The site poses a mixed chemical problem: its helices display greasy side chains among small, polar and charged ones, so a binder must cover nonpolar surface without stranding groups that need water or a partner. The target is a histidine-containing phosphotransfer (HPt) domain protein from Ruminobacter, and the binder is a 63-residue minibinder with two helices. Every structure and effect described here is a computed prediction, plausible but untested by experiment.

Target: MITDIVNIKYVNEFVSIAGKGPICEGIDMFLNSVEDYLGNCMSYFNKNGFEEAGKELHKIKGAASSIGLTRVSSKAKEIELELLKERDSYALNSRIIELREDILADTKELRNFVMTLSGM

Starting binder: MDEELRRLLRRYRAYLRFYLEFAEYLARKPGDPELIEAFEDFMEFIEEYFERMLRRIERARRR

Co-folded model of the target and the binder:
């Protein structure tokens, strides 16, 4: 359901206050940022920088939440918590691949939802 | 390179105007801590984004 993917209440309020422009730009900024965050996460993890890797996932969680990507934010949080328990790079890499796929799908859903809203 | 920096500065100014507009809205509609927290998260994300873009410009100029 879209309500599991997108924080509809928040996105509606954001757009009603500021129009569609800032949130659409926020989506673009998120997509431009996420490959850096994920790349940094893997790099730190492979060097046993587990706290640093966790901080990169925390950035994804916060950035996703800030533009209303509820599912992405929740999954980033789950991976962060799993990282603290399991320090297996193959398991982390699999979870990162899934997260990246969800990011692409969910940002498309968010854009589609924003385009349905009235206003600028 | 100067064009890239000017473009970044114009985008940043646009966000500063947006922040004031959003903050004025929040001041008129107090008592929604979830919206306030979300706006704070948005500001933090955008500030970090601009810091990264500025560092990319600095690196490009060193070459």
């Amino acid at each position: 359901m879209i309500t599991d993917i997108v924080n509809i209440k928040y996105v509606n309020e954001f757009v009603s206050i500021a129009g569609k422009g800032p949130i659409c730009e926020g989506i673009d900024m998120f997509l431009n940022s996420v490959e850096d965050y994920l790349g940094n996460c893997m790099s730190y993890f492979n060097k046993n920088g587990f706290e640093e890797a966790g901080k990169e996932l925390h950035k994804i969680k916060g950035a996703a939440s800030s533009i209303g990507l509820t599912r992405v934010s929740s999954k980033a949080k789950e991976i962060e918590l799993e990282l603290l328990k399991e320090r297996d790079s193959y398991a982390l890499n699999s979870r990162i691949i899934e997260l990246r796929e969800d990011i692409l799908a969910d940002t498309k859903e968010l854009r589609n939802f924003v385009m349905t809203l009235s206003g600028m | 390179m100067d064009e890239e920096l000017r473009r970044l500065l114009r985008r940043y100014r646009a966000y500063l105007r947006f922040y004031l507009e959003f903050a004025e809205y929040l001041a008129r509609k107090p008592g929604d801590p979830e919206l306030i927290e979300a706006f704070e998260d948005f500001m933090e994300f955008i500030e970090e984004y601009f810091e990264r873009m500025l560092r990319r410009i600095e690196r490009a100029r060193r070459r």

Each variant is built on the working design, the best so far, and compared with it. Swapped residues are the binder's, and the residues they touch are the target's.

Does swapping Glu21 to Met, Leu35 to Asp and Ala38 to Glu reduce affinity for the target? Glu21, on helix 1, grazes Ile17. On helix 2, Leu35 lies against Tyr10 and Glu13, and Ala38 against Tyr10.

Prediction: Yes, sharply. No reliable bound structure emerges. Two new carboxylates may be poor replacements for the nonpolar cover over Tyr10.

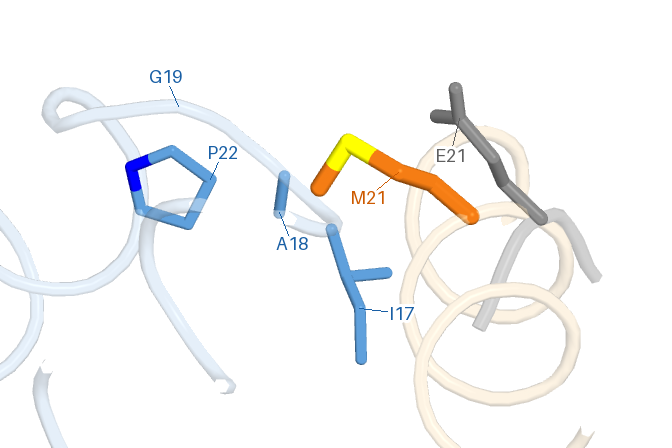
Glu21 to Met near target Ile17, Ala18 and Pro22, with the old side chain gray, the new one orange and target residues blue. Each close-up shows one of several predicted models, with close polar atoms joined by dashes; the text goes by what most predictions agree on, which may be fewer bonds.

Do Tyr25 to Phe, Phe45 to Tyr and Glu48 to Asp improve recognition of the target? Tyr25, on helix 1, touches Ile17. On helix 2, Phe45 meets Met29, Phe30 and Ala63, while Glu48 hydrogen-bonds to Tyr37.

Prediction: Yes, recognition improves, and this becomes the working design. The binder shifts, spreading Phe25 across Tyr10, Glu13, Phe14 and Ile17. Tyr45 hydrogen-bonds to Ser33 and the Met29 backbone, and Asp48 keeps the Tyr37 bond while reaching Lys59. Together these may outweigh the binder's lost bonds to target Glu25.

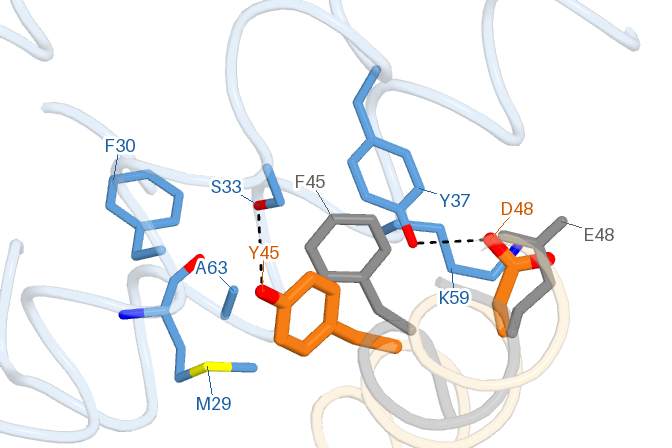
Phe45 to Tyr and Glu48 to Asp beside target Met29, Ser33, Tyr37 and Lys59.

What is the net effect on binding of Ala14 to Gly with Phe22 to Tyr? Both lie on helix 1, Ala14 against Glu25 and Phe22 against Tyr10, Phe14 and Ser66.

Prediction: A net gain, so both swaps are kept. Gly14 only brushes Glu25, and Tyr22 retains the same neighbors. Binder Tyr15 gains hydrogen bonds to target Asp28 and Asn32, perhaps because the helix settles differently, though neither swap can be credited alone.

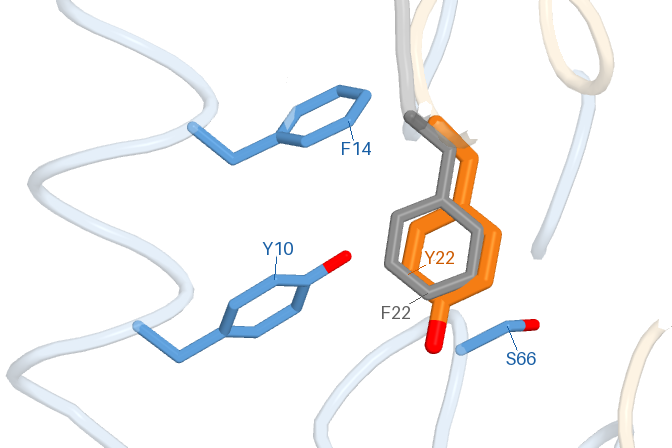
Phe22 to Tyr beside target Tyr10, Phe14 and Ser66.

How does Phe18 to Asp with Tyr22 to Asn compare with the working design? Phe18, on helix 1, nestles among Phe14, Pro22, Ile23, Gly26, Ser66 and Ile67. Tyr22 covers Tyr10, Phe14 and Ser66.

Prediction: It probably underperforms badly, with no dependable placement on the target. Short polar groups presumably cannot fill the largely nonpolar space left by two rings.

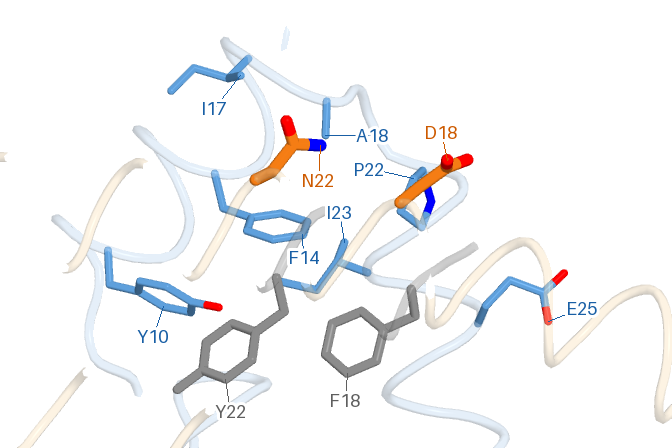
Phe18 to Asp and Tyr22 to Asn near target Tyr10, Phe14, Pro22 and Ile23.

What is the verdict on Arg17 to Tyr and Arg28 to His? On helix 1, Arg17 skims Gly21 and Pro22, and Arg28 rests on Ile17.

Prediction: Detrimental. Tyr17 settles against Pro22, but His28 has no lasting contact, possibly being too short to cover Ile17.

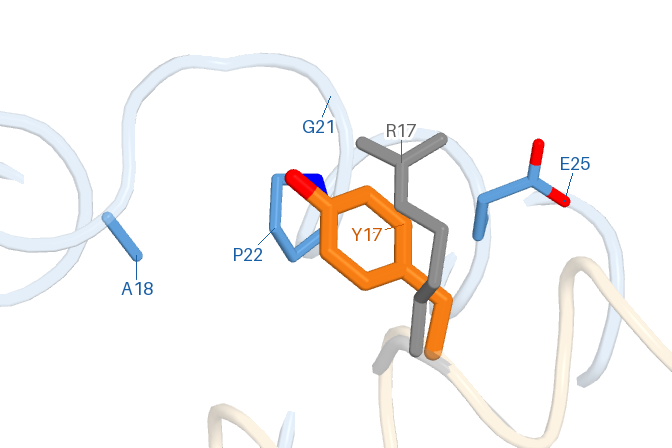
Arg17 to Tyr near target Gly21 and Pro22.

Does swapping Asp41 to Gln and Phe42 to Lys reduce affinity? On helix 2, Asp41 hydrogen-bonds to His58 and forms a salt bridge with Lys61, while Phe42 leans on Ser66.

Prediction: Yes, greatly. Gln41 trades both partners for contact with Lys59, and Lys42 touches Met29 and hydrogen-bonds to Ser66. Losing an ion pair while pushing a charge toward nonpolar surface is likely costly.

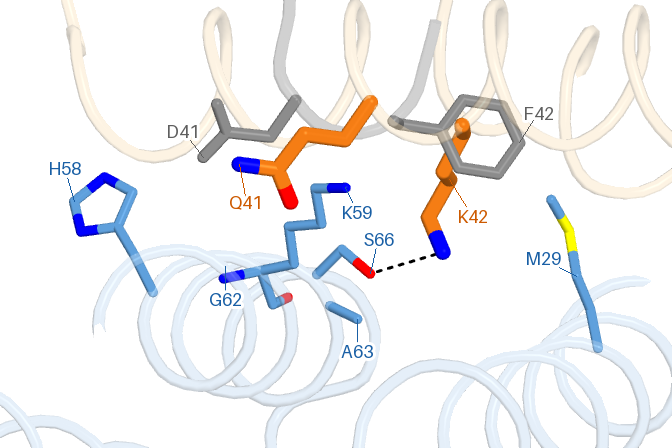
Asp41 to Gln and Phe42 to Lys among target Met29, His58, Lys59 and Ser66.

Do Phe42 to Glu and Glu44 to Arg improve recognition? Phe42 touches Ser66, and Glu44, also on helix 2, lightly meets His58 and Lys59.

Prediction: No, recognition worsens markedly. The binder shifts, Glu42 hydrogen-bonds to Ser33 and Tyr37, and Arg44 finds no stable partner. Those bonds may not repay the cost of drawing a carboxylate out of water beside Met29 and Ala63.

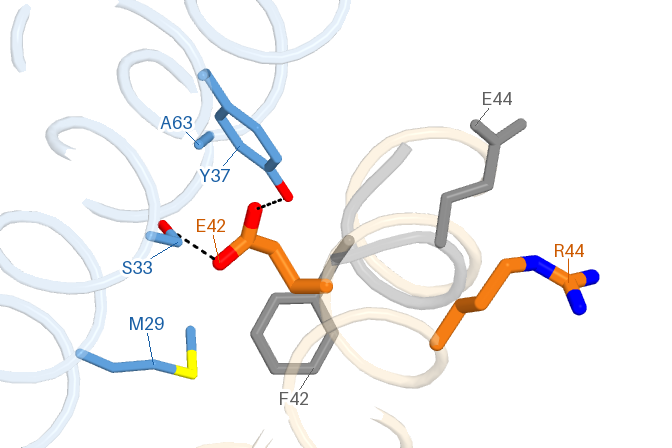
Phe42 to Glu and Glu44 to Arg, with target Met29, Ser33, Tyr37 and Ala63.

What is the net effect of Arg11 to Leu with Glu21 to Trp? Arg11, on helix 1, grazes Asp28 and Asn32. Glu21 now lies along Phe14, Ala18 and Pro22.

Prediction: A large net loss in binding. Leu11 touches Asn32, and Trp21 meets Ile17, Ala18 and Pro22 but leaves Phe14. Binder Tyr15 loses target Asp28 and Met29, suggesting that helix 1 sits less well.

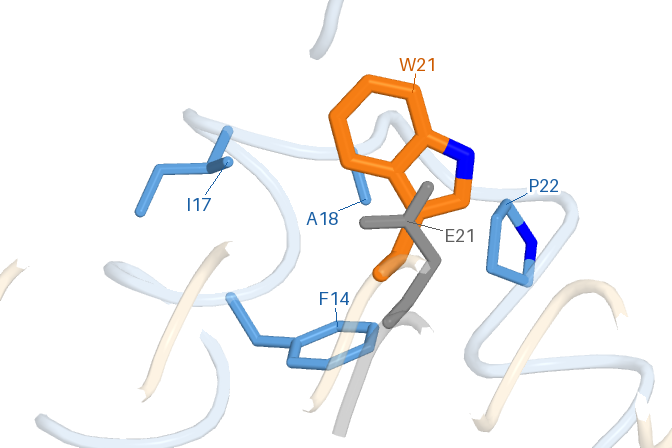
Glu21 to Trp beside target Phe14, Ile17, Ala18 and Pro22.

How does Arg17 to Ala with Phe18 to Met compare with the working design? Arg17 makes only glancing contacts, while Phe18 fills the pocket between Phe14, Ile23 and Ile67.

Prediction: It probably falls far short, and no trustworthy complex is found. Flexible methionine is greasy but may not reproduce the fit of a flat ring, although the Ala17 swap could contribute.

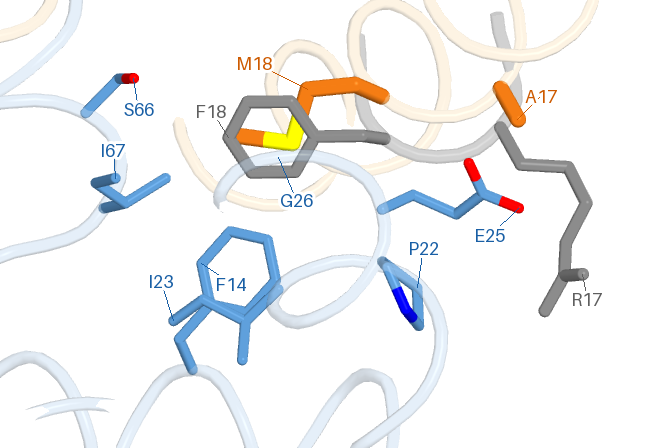
Phe18 to Met and Arg17 to Ala near target Phe14, Pro22, Ile23 and Ile67.

What is the verdict on Glu21 to Gly, Arg28 to Lys and Glu37 to Arg? Glu21 contacts Phe14, Ala18 and Pro22, and Arg28 contacts Ile17. Glu37, on helix 2, pairs with Lys61.

Prediction: Detrimental. Lys28 keeps Ile17, but Gly21 scarcely reaches its neighbors and Arg37 has no partner. Lost packing and a broken salt bridge are both plausible causes.

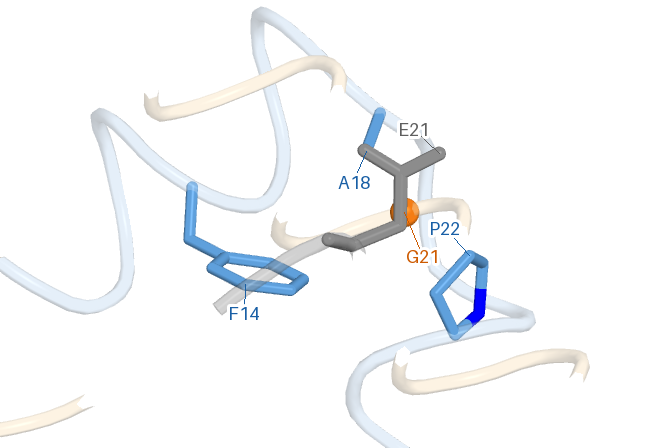
Glu21 to Gly beside target Phe14, Ala18 and Pro22.

Does swapping Phe18 to Tyr and Phe42 to Gly reduce affinity? Both rings touch Ser66, and Phe18 also lines the pocket containing Ile23 and Ile67.

Prediction: Yes, substantially. Tyr18 hydrogen-bonds to the Ser66 backbone but loses Ile67, while Gly42 hardly reaches Gly62 and Ser66. The hydroxyl may disturb the pocket, and glycine may leave a gap and loosen helix 2.

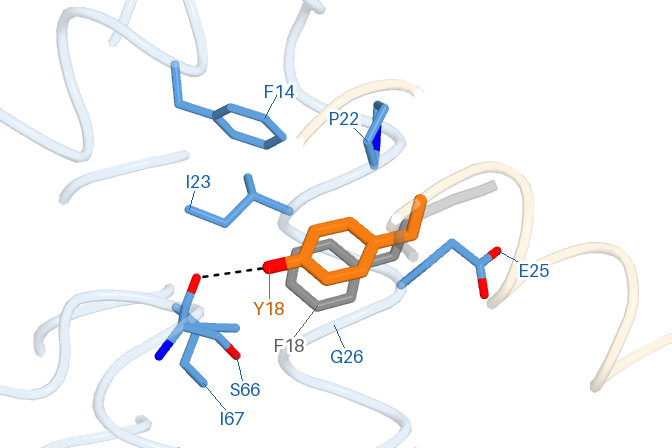
Phe18 to Tyr among target Phe14, Ile23, Ser66 and Ile67.

Do Glu21 to Tyr, Tyr22 to Phe and Arg52 to Leu improve recognition? Glu21 and Tyr22 both touch Phe14. Arg52, on helix 2, rests on Tyr37 and pairs with Glu56, close to the like-charged Lys59.

Prediction: No, recognition is much poorer. Tyr21 keeps the old contacts, Phe22 loses Phe14, and Leu52 disengages. Phenylalanine served at position 22 in earlier working designs, so the other swaps may matter more.

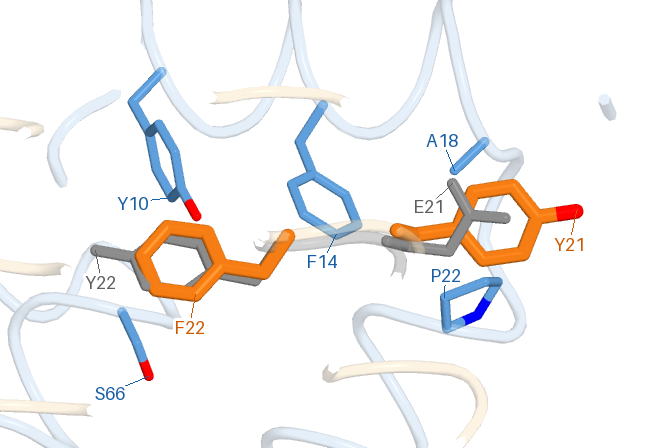
Glu21 to Tyr and Tyr22 to Phe near target Tyr10, Phe14, Pro22 and Ser66.

What is the net effect of Tyr45 to Ala with Tyr49 to Asp? Tyr45 spans Met29, Tyr37, Lys59 and Ala63. Tyr49, one turn along helix 2, covers Met29 and Ser33.

Prediction: A large net loss in binding, with no credible docked arrangement. The pair probably strips nonpolar cover from Met29 and leaves a charge beside it.

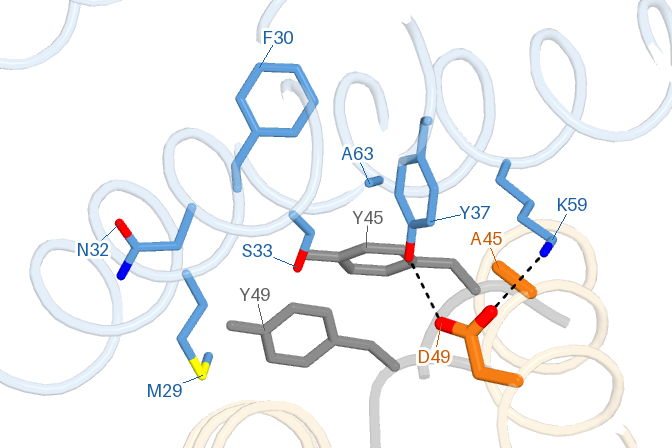
Tyr45 to Ala and Tyr49 to Asp near target Met29, Ser33, Tyr37 and Ala63.

How does Tyr15 to Ile with Tyr45 to Trp compare with the working design? Tyr15, on helix 1, hydrogen-bonds to Asp28 and Asn32. It shares Met29 with Tyr45, which also reaches Tyr37, Lys59 and Ala63.

Prediction: It probably underperforms by a wide margin. Ile15 retains only Met29, and Trp45 bonds to Ser33 but loses Lys59. Binder Ile46 and Phe50 also leave target Met29, perhaps displaced by the larger ring.

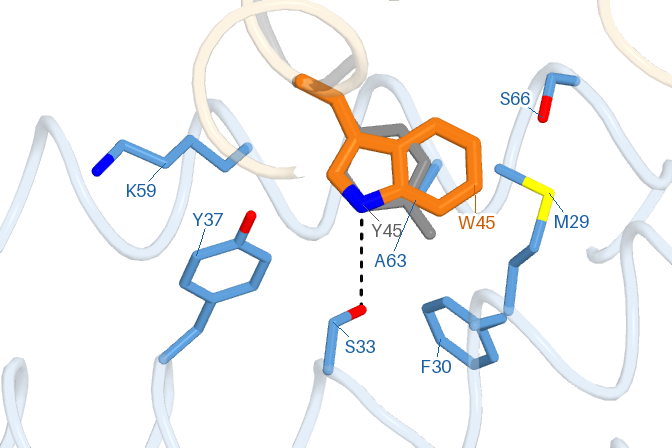
Tyr45 to Trp among target Met29, Ser33, Tyr37 and Lys59.

What is the verdict on Tyr22 to Leu and Arg28 to Ile? Tyr22 bridges Tyr10, Phe14 and Ser66, while Arg28 rests on Ile17.

Prediction: Strongly detrimental. Ile28 still touches Ile17, but Leu22 reaches only Phe14, apparently lacking an aromatic ring's span.

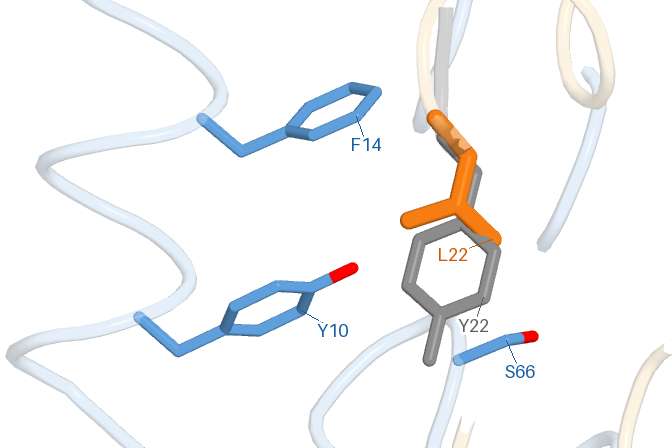
Tyr22 to Leu beside target Tyr10, Phe14 and Ser66.

Does swapping Gly14 to Asp, Tyr22 to Leu and Phe50 to Asn reduce affinity? Gly14 brushes Glu25, Tyr22 touches Tyr10, Phe14 and Ser66, and Phe50, on helix 2, meets Met29.

Prediction: Yes, severely. Asp14 presses against the like-charged Glu25, Leu22 again keeps only Phe14, and Asn50 loses contact. Repulsion probably compounds the thinner packing.

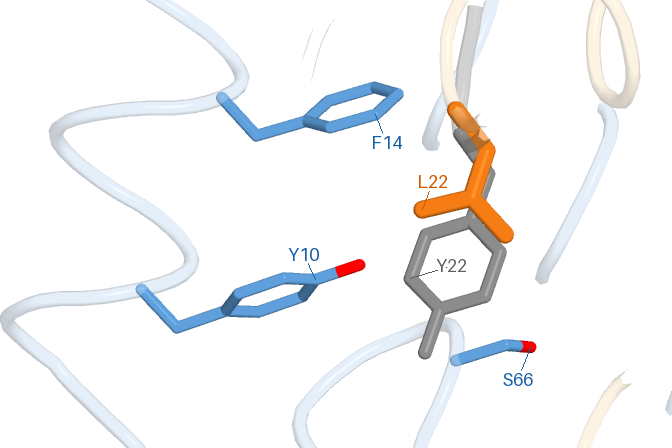
Tyr22 to Leu, with target Tyr10, Phe14 and Ser66.

Do Tyr49 to Val and Glu51 to Ala improve recognition? Tyr49 covers Met29 and Ser33, while Glu51, also on helix 2, has no lasting target contact.

Prediction: Yes, recognition improves, and both swaps join the working design. Val49 keeps Met29, which binder Phe18 now also touches and whose backbone bonds to binder Tyr45. A compact nonpolar group may allow closer seating, and alanine may steady the helix. Binder Tyr15 loses target Asp28 here too, so that bond appears dispensable.

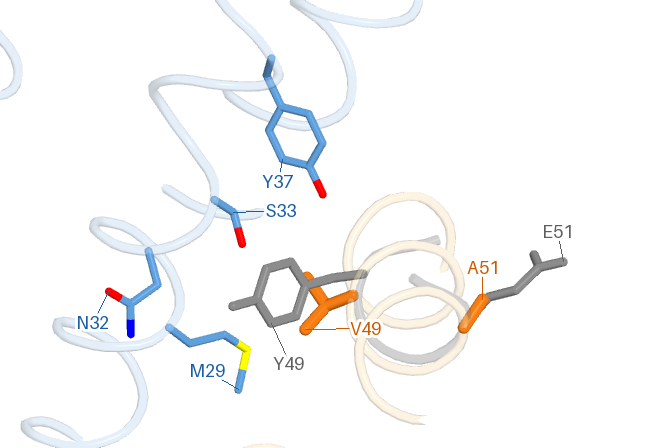
Tyr49 to Val and Glu51 to Ala, with target Met29 and Ser33.

What is the net effect of Phe18 to His with Glu40 to Arg? Phe18 occupies its pocket, now including Met29. Glu40, on helix 2, makes no consistent contact.

Prediction: A net loss in binding. His18 hydrogen-bonds to Ser66 and the Pro22 backbone but gives up Phe14, Ile23 and Ile67, probably a poor exchange. Arg40 stays unengaged, and binder Glu37 loses its salt bridge to target Lys61.

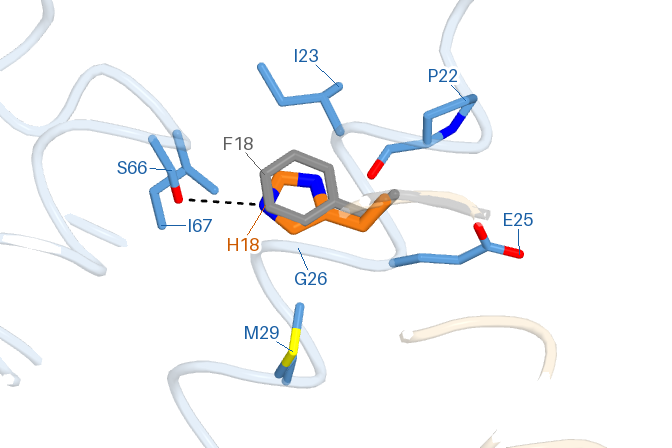
Phe18 to His among target Pro22, Ile23, Ser66 and Ile67.

The best design overall carries Ala14 to Gly, Phe22 to Tyr, Tyr25 to Phe, Phe45 to Tyr, Glu48 to Asp, Tyr49 to Val and Glu51 to Ala. It is predicted to bind far better than the start, with a confidently modelled interface.

Final binder: MDEELRRLLRRYRGYLRFYLEYAEFLARKPGDPELIEAFEDFMEYIEDVFARMLRRIERARRR

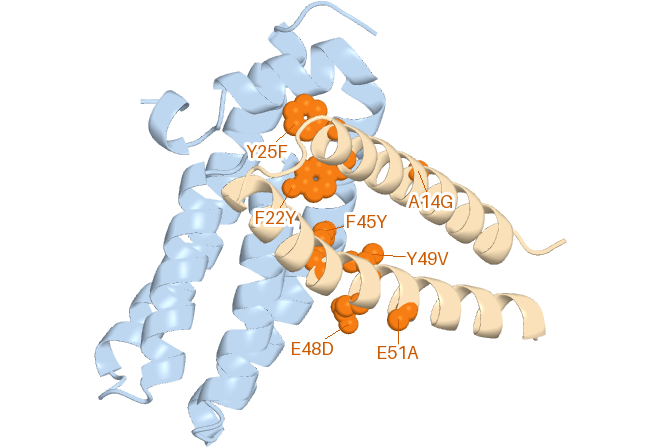
The final complex, with the target pale blue, the binder pale orange and side chains that differ from the start as orange spheres.

Although no swap was tested alone, the predictions favor an aromatic core. On binder helix 1, Phe18 fills the target pocket lined by Phe14, Ile23 and Ile67, while Tyr22 and Phe25 cover target Tyr10 and Phe14. On helix 2, they favor Phe42 against target Ser66, Tyr45 to combine packing with backbone hydrogen bonds, and a small nonpolar residue at 49 over target Met29.

Around that core, they favor binder Tyr15 bonding to target Asn32, the side chain of binder Glu21 lying along target Phe14, and complementary polar groups: binder Glu37 and Asp41 facing target Lys61, Asp48 facing target Tyr37 and Lys59, and Arg52 facing target Asp36. They disfavor replacing binder Phe18, putting charge or glycine at 42, losing the ring at 22, markedly resizing 45, and placing an acid beside target Glu25. New hydrogen bonds seldom appear to compensate for lost nonpolar packing.